User: How does this nanobody sit on its target, a GNAT family protein from Bacteroidota?

Target: MNLEGRTTRLRALEPGDIDLMYAWENDTAVWSVSGTLAPFSRHTLERFIQEQQFDIFQTRQQRLVIETLGGIPVGALDFFELDPINRRAGIGILIHDDALRGKGYASDAVETACRYAREVLNLHQLWCNVGSDNAPSRRLFAKAGFAEVGVKRDWLWRPGGYGDEILLQKILG

Starting nanobody: QLQLVESGGGLVQAGGSMRLSCAASRNINFFVSGWHRQAPGKQRELVAKILSDATNYADSVKGRFTISRDNTKNTVYLQMNSLKVEDTAVYYCAFLDLLINETYWGQGTQVTVSS

Predicted starting complex, target first:
């Protein structure tokens, strides 16, 4: 609720998300192709969601759901490697491709996360890692005020050879 | 943008042991992590998965394989004991994000069990 942007909001995982998670594990071709492993039980998924209720300063990480203002989940935004002494954290964003191209949801979510990080989490900066060939993510973070500050060469193994990873950083104040 | 780096494969004699590792470029707590394998001429099959502290295994590997994770290293492991020639396959780590229904794959590593 208090994490609303212009077109999206960021929220914690809720017990109601278990129905979607359970359905998608059962529907996902990767995890159903073998036919020999059962999906995790609803009880297991409930325990997983309960684990996400701990304070970010205890766990040093937090997943937030990105949803439209109408309540449709469209992605996730994660804080990780929280360092309260140095007042920094990593940030990552995942947007479901078929919901969101060109609608500005990712940009809005990052902007909201930056405000939350500064104003609520008391962070001085955020950082993220993006593959050098991921032009959409590089544009997204650049538009959000992140600067490219370093390149880790041959960091990413992929079909066709290694790729570079770029470290980006935003000083929040 | 979850990047996975696999390691640990190779050649091993039947009855031996091997450990596969899959290191992620960021935190892994939010994913179902698993290992799949594909033997020559066969369909890819999921052999083990882990979410939080819950694990599931395919019947063909129960009691011999153990999946585990180390959240401080963002790494998932598959410990394979009492290996059989039938375990020869390319092994792929995979991470499933249940919230957004996306799967992220490693490149695969060959495990060859000789008799």
């Amino acid at each position: 609720m208090n994490l609303e942007g212009r077109t999206t909001r960021l929220r914690a995982l809720e017990p109601g998300d278990i129905d979607l998670m359970y359905a998608w594990e059962n529907d996902t071709a990767v995890w159903s192709v073998s036919g020999t492993l059962a999906p995790f039980s609803r009880h297991t998924l409930e325990r997983f969601i309960q684990e996400q209720q701990f304070d970010i300063f205890q766990t040093r990480q937090q997943r937030l759901v990105i949803e439209t203002l109408g309540g449709i989940p469209v992605g996730a935004l994660d804080f990780f490697e929280l360092d309260p002494i140095n007042r920094r954290a990593g940030i990552g964003i995942l947007i479901h491709d078929d919901a969101l191209r060109g609608k500005g949801y990712a940009s809005d979510a990052v902007e909201t996360a930056c405000r939350y990080a500064r104003e609520v989490l008391n962070l001085h900066q955020l950082w993220c890692n993006v593959g050098s060939d991921n032009a959409p993510s590089r544009r997204l973070f650049a538009k959000a005020g992140f600067a490219e500050v370093g390149v880790k060469r041959d960091w990413l193994w992929r079909p066709g050879g290694y790729g570079d990873e770029i470290l980006l950083q935003k000083i929040l104040g | 943008q979850l990047q996975l780096v696999e390691s640990g494969g190779g050649l091993v004699q039947a009855g031996g042991s091997m450990r596969l590792s899959c290191a992620a470029s960021r935190n892994i707590n939010f994913f179902v992590s698993g290992w799949h394998r594909q033997a020559p001429g066969k369909q890819r099959e999921l052999v083990a998965k882990i979410l939080s502290d819950a694990t599931n295994y395919a019947d063909s590997v129960k009691g011999r394989f153990t999946i585990s994770r180390d959240n401080t290293k963002n790494t998932v492991y598959l410990q394979m004991n009492s290996l059989k020639v039938e375990d020869t396959a390319v092994y792929y780590c995979a991470f499933l994000d249940l919230l957004i229904n996306e799967t992220y794959w490693g490149q695969g590593t060959q495990v060859t069990v000789s008799s």

Advisor: All structures and outcomes here are computed predictions, plausible but untested. Numbering is sequential along each chain, not by an antibody scheme.

In the binder's CDR1, Phe30 lies against target strand residues including Arg63 and Asp78. CDR2 covers target Phe40 and the following helix, while binder Lys49 pairs with target Glu25. CDR3 presses aliphatic side chains against target Leu13, Met21, Trp31 and Leu94. Each candidate is built on, and compared with, the incumbent, the best design so far.

User: Does S52F with A54V outperform the starting design?

Advisor: No, it is predicted to underperform. In CDR2, Ser52 hydrogen-bonds to target Glu51, and Ala54 rests on target Phe40 and Thr44. Phenylalanine cannot make that bond and both substitutions add bulk, though without a reliable pose the cause is uncertain.

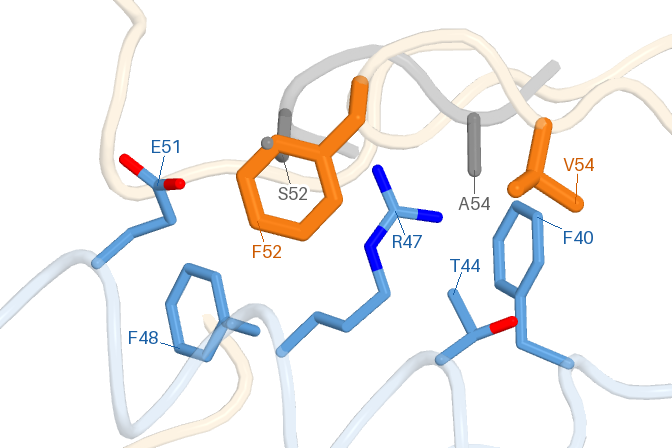
S52F and A54V, old side chains gray and new orange, with target Phe40, Thr44 and Glu51 in blue. Dashes in these pictures mark polar contacts in a single prediction; the text goes by what most predictions agree on, which may be fewer bonds.

User: Should F31T with L51M keep, gain or lose binding?

Advisor: It is expected to lose binding. Binder Phe31 contacts target Leu94, and binder Leu51 meets target Phe40 and Phe48. The new contacts are unresolved, but shorter threonine and more flexible methionine may fit these hydrophobic surfaces less well.

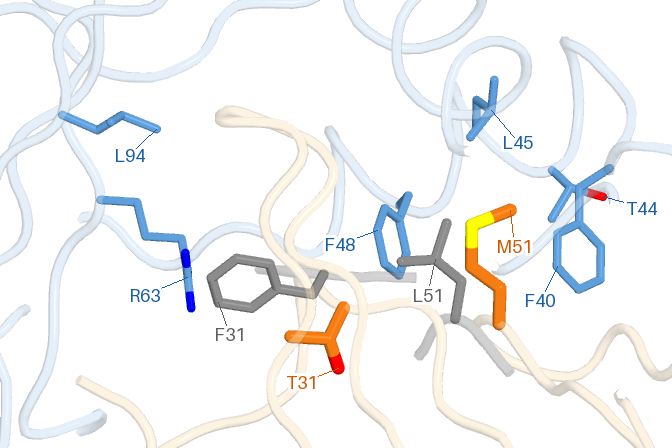
L51M and F31T with target Phe40, Phe48 and Leu94.

User: Can F30Y with Y57F be regarded as beneficial?

Advisor: No, it is predicted to be inconsequential, so the incumbent stays. Binder Tyr30 gains a hydrogen bond to the target's Arg63 backbone but gives up packing on Gln61 and Gln62, perhaps an even trade. Binder position 57 only grazes the target either way.

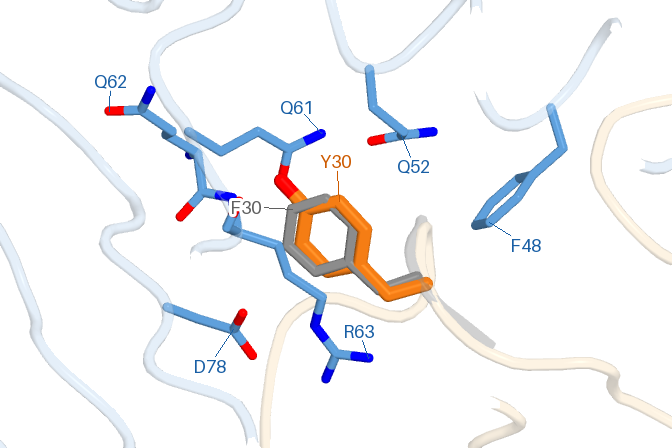
F30Y among target Gln52, Arg63 and Asp78.

User: Does L51D with Y104K beat the incumbent?

Advisor: No, its predicted binding is far worse, with no dependable pose. Binder Tyr104 hardly reaches the target, whereas Leu51 sits against two target phenylalanines. Burying aspartate's charge there is a plausible cost.

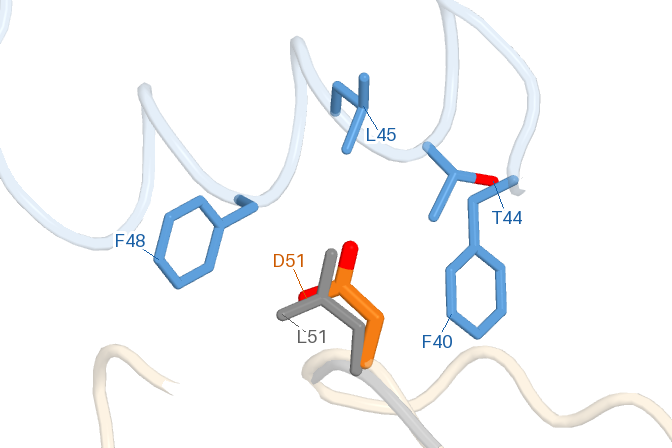
L51D overlaid on the earlier pose, near target Phe40 and Phe48.

User: What is expected of F30L with D53Q?

Advisor: A large loss of predicted binding. Leucine shrinks binder Phe30's broad contact with the target strands, and glutamine removes the charge pairing binder Asp53 with target Arg47. Either could explain why the candidate cannot be placed reliably.

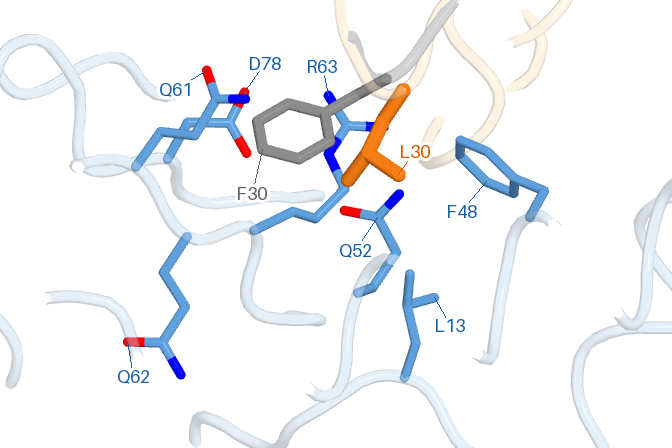
F30L on the earlier pose, beside target Gln52, Arg63 and Asp78.

User: Do L98Y and I100T help engagement?

Advisor: No, they are modelled as strongly detrimental. In CDR3, Leu98 touches target Met21 and Glu25, while Ile100 lies on target Gly75, Leu94 and His96. No clear pose emerges; tyrosine may crowd the first site and threonine underfill the second.

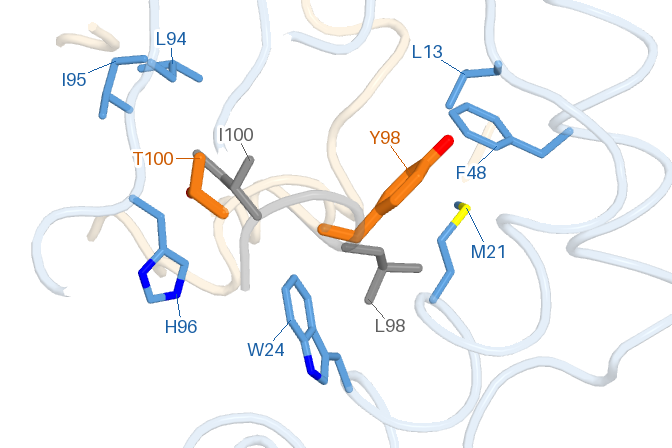
L98Y and I100T on the earlier pose, with target Met21, Leu94 and His96.

User: Do A54Y, L98M and Y104I outperform the incumbent?

Advisor: No, they are predicted to fall far short. A ring may not fit where binder Ala54 meets target Phe40 and Thr44, and methionine could disturb packing on target Met21. The binding geometry is too uncertain to tell.

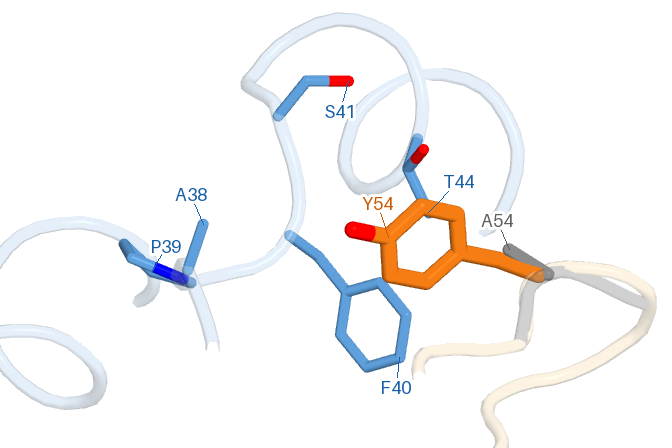
A54Y overlaid on the earlier pose, by target Phe40 and Thr44.

User: Would F31Y with Y57F keep, gain or lose binding?

Advisor: It is expected to keep it, and is not carried forward. Binder residue 31 leaves target Leu94 and merely brushes target Arg63, while binder residue 57 stays peripheral. The ring's original contact therefore seems dispensable.

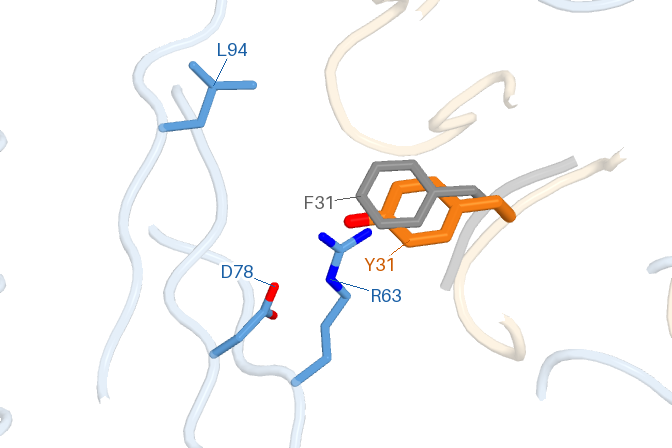
F31Y near target Arg63, Asp78 and Leu94.

User: Are A54S, F95L and N101G beneficial?

Advisor: Yes, predicted binding improves, making this the incumbent. Binder Ser54 still rests on target Phe40 and adds hydrogen bonds to target Thr44 and Arg47, so a small hydroxyl appears to suit this polar helix face. Binder residue 95 still skims target Trp31, while Gly101 gives up contacts made by asparagine with target Trp24 and Thr28. No substitution can be credited alone.

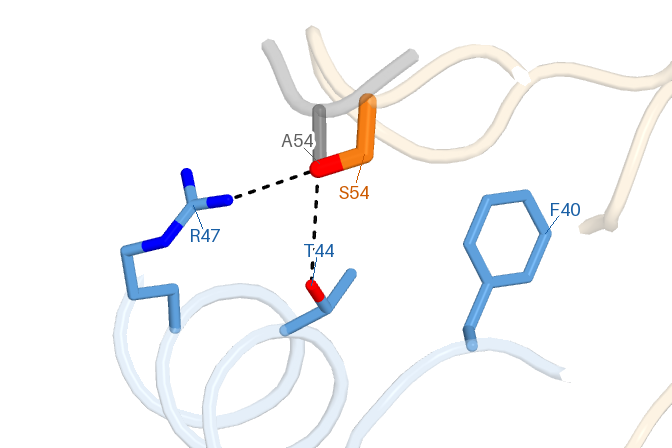
A54S with target Phe40, Thr44 and Arg47.

User: Does a candidate with G34I, L98E and L99Y outperform that one?

Advisor: No, it is computed to be far worse, without a credible pose. Isoleucine adds bulk near target Trp31, glutamate brings like charge toward target Glu25, and tyrosine may overfill the space by target Leu13 and Val65.

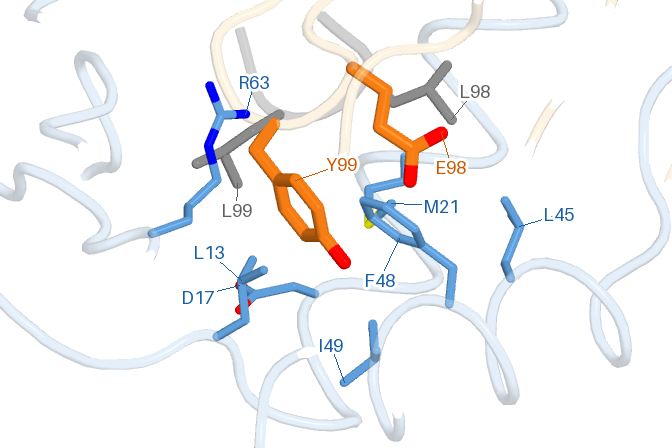
L99Y and L98E on the earlier pose, near target Leu13 and Met21.

User: How should binding respond to S33N with L99V?

Advisor: A gain is predicted, and both substitutions are carried forward. Binder Val99 retains leucine's contacts with target Leu13 and Val65, while residue 33 loses its faint touch on target Trp31. Elsewhere, binder Leu51 reaches target Thr44 and binder Glu102 bonds to target His96, but other packing is lost. The contacts offer no clear explanation.

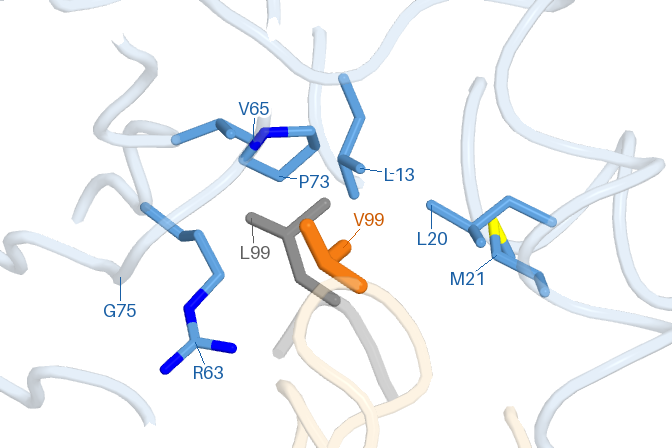
L99V beside target Leu13 and Val65.

User: Can N29F, S52N and L98I be considered helpful?

Advisor: No, they are predicted to be very harmful. Binder Asn29 and Ser52 hydrogen-bond to target Gln61 and Glu51, respectively. The new arrangement is unclear, but phenylalanine forfeits the first bond, asparagine may misalign the second, and isoleucine's branching may sit poorly against target Met21.

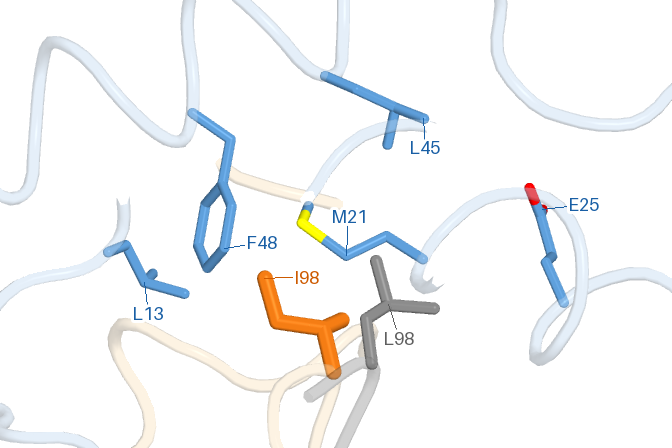
L98I overlaid on the earlier pose, with target Met21 and Glu25.

User: Do G34M, K49R and L51P surpass the incumbent?

Advisor: No, modelled binding is much poorer, with no trustworthy placement. Binder Lys49 links target Glu25 and the backbone of target Ala38. Arginine keeps the charge but changes the geometry, proline may distort CDR2, and methionine may crowd target Trp31.

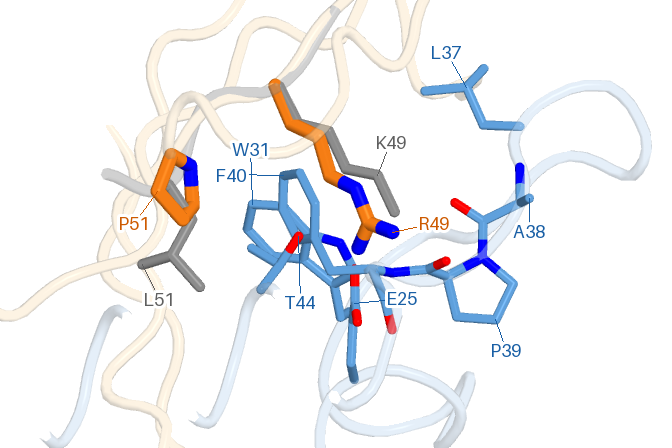
K49R and L51P on the earlier pose, by target Glu25, Ala38 and Phe40.

User: Is K49F with I100L likely to keep, gain or lose binding?

Advisor: It is expected to lose a great deal. Phenylalanine cannot reproduce lysine's salt bridge or hydrogen bond, and leucine may fit differently against target Gly75 and His96. Lacking a firm pose, both explanations remain inferences.

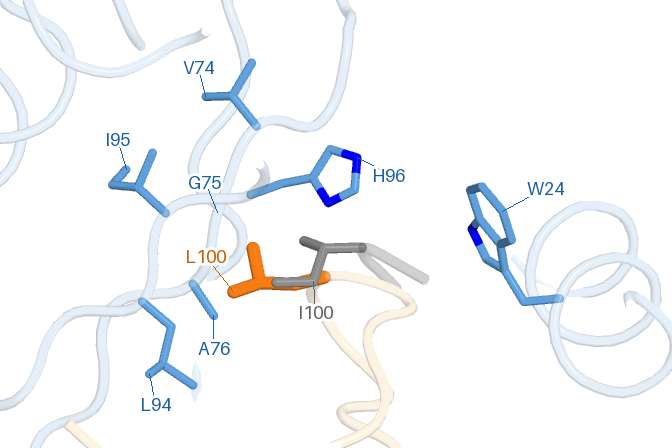
I100L on the earlier pose, near target Gly75, Leu94 and His96.

User: Does V32D with L96Y benefit engagement?

Advisor: No, it is predicted to be severely detrimental, leaving the pose undefined. Binder Val32 and Leu96 both lean on target Trp31. A buried charge and a larger ring could each disrupt that hydrophobic cluster.

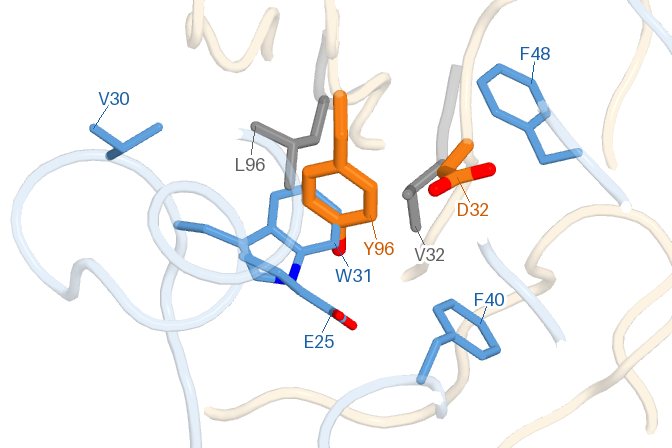
L96Y and V32D on the earlier pose, around target Trp31 and Phe40.

User: Does F31Y with S52T outperform the incumbent?

Advisor: Yes, it is predicted to, and it takes over. Binder Thr52 trades serine's hydrogen bond for packing on target Arg47, Phe48 and Glu51, while binder Tyr31 again leaves target Leu94. F31Y appeared earlier in a neutral pair, which hints that threonine's extra methyl helps, though the backgrounds differ.

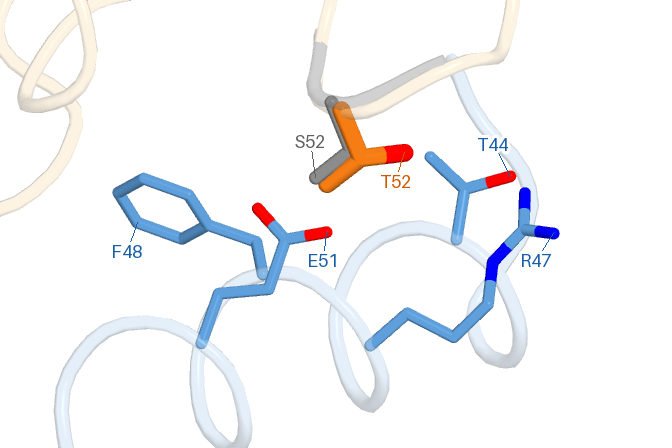
S52T against target Arg47, Phe48 and Glu51.

User: What is the outlook for V99I, G101K and E102D?

Advisor: They are expected to lose binding. Binder Ile99 adds contacts with target Met21 and Val65, and binder Lys101 pairs with target Asp27. However, the shorter Asp102 loses the binder's salt bridge to target Arg101, and binder Thr103 loses its bond to target Val30's backbone. Those losses, or glycine's lost flexibility, may outweigh the additions.

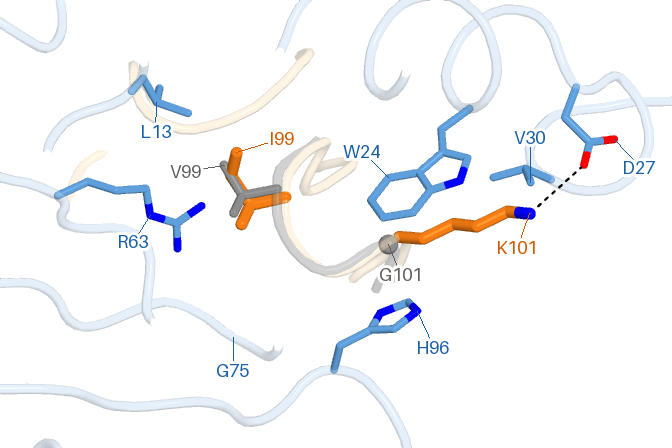
V99I and G101K with target Leu13, Trp24 and Asp27.

User: Is F30Y with N56D beneficial?

Advisor: No, it is modelled as highly detrimental, with no convincing pose. Binder Asn56 hydrogen-bonds to the backbone of target Ala38, and aspartate cannot serve as a donor. F30Y was tolerated earlier, so suspicion falls on N56D, although it is not tested alone.

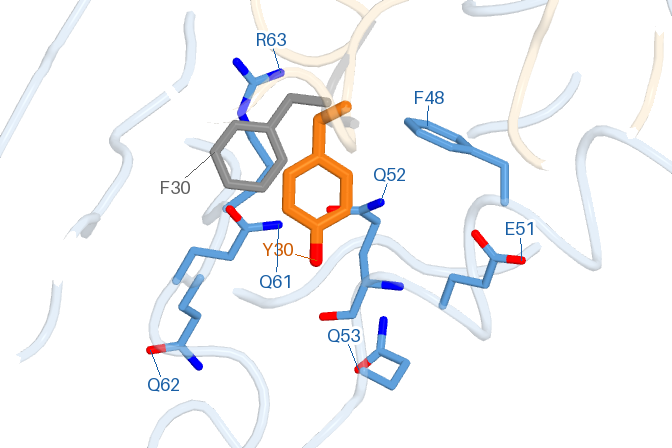
F30Y overlaid on the earlier pose, among target Gln52, Gln61 and Arg63.

User: Which design ranks highest overall, and what does this target want?

Advisor: The incumbent, carrying F31Y, S33N, S52T, A54S, F95L, L99V and N101G. It is predicted to bind far better than the start, with moderate confidence in its interface.

Final nanobody: QLQLVESGGGLVQAGGSMRLSCAASRNINFYVNGWHRQAPGKQRELVAKILTDSTNYADSVKGRFTISRDNTKNTVYLQMNSLKVEDTAVYYCALLDLVIGETYWGQGTQVTVSS

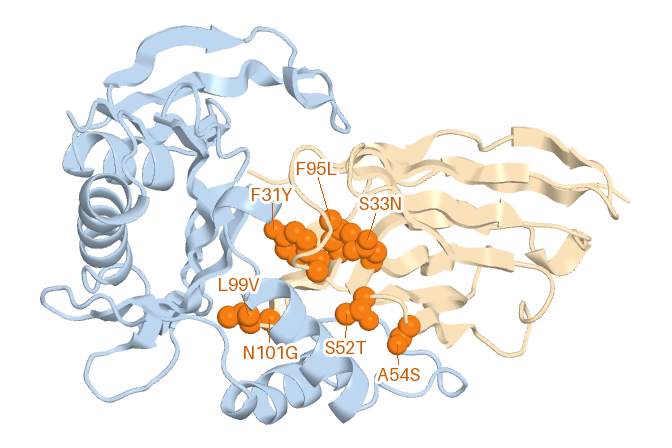
The final complex, target pale blue and binder pale orange, with side chains that differ from the start as orange spheres.

The predictions favor close-fitting hydrophobic side chains on the binder: an aromatic at 30 against the target strands, Val32 and Leu96 on target Trp31, and Leu51 on target Phe40 and Phe48. In CDR3, aliphatic Leu98, Val99 and Ile100 meet target Met21, Leu13 and Leu94, respectively.

Around that core, they favor small hydroxyl side chains at binder positions 52 and 54, facing the helix. They also favor retaining the salt bridges from binder Lys49, Asp53, Asp97 and Glu102 to target Glu25, Arg47, Arg63 and Arg101, in that order, and binder Asn56's hydrogen bond.

They disfavor acids at binder positions 32, 51, 56 and 98, and bulky replacements at 34, 52, 54, 96, 98 and 99. Because the substitutions come in groups, each single-position preference is an inference.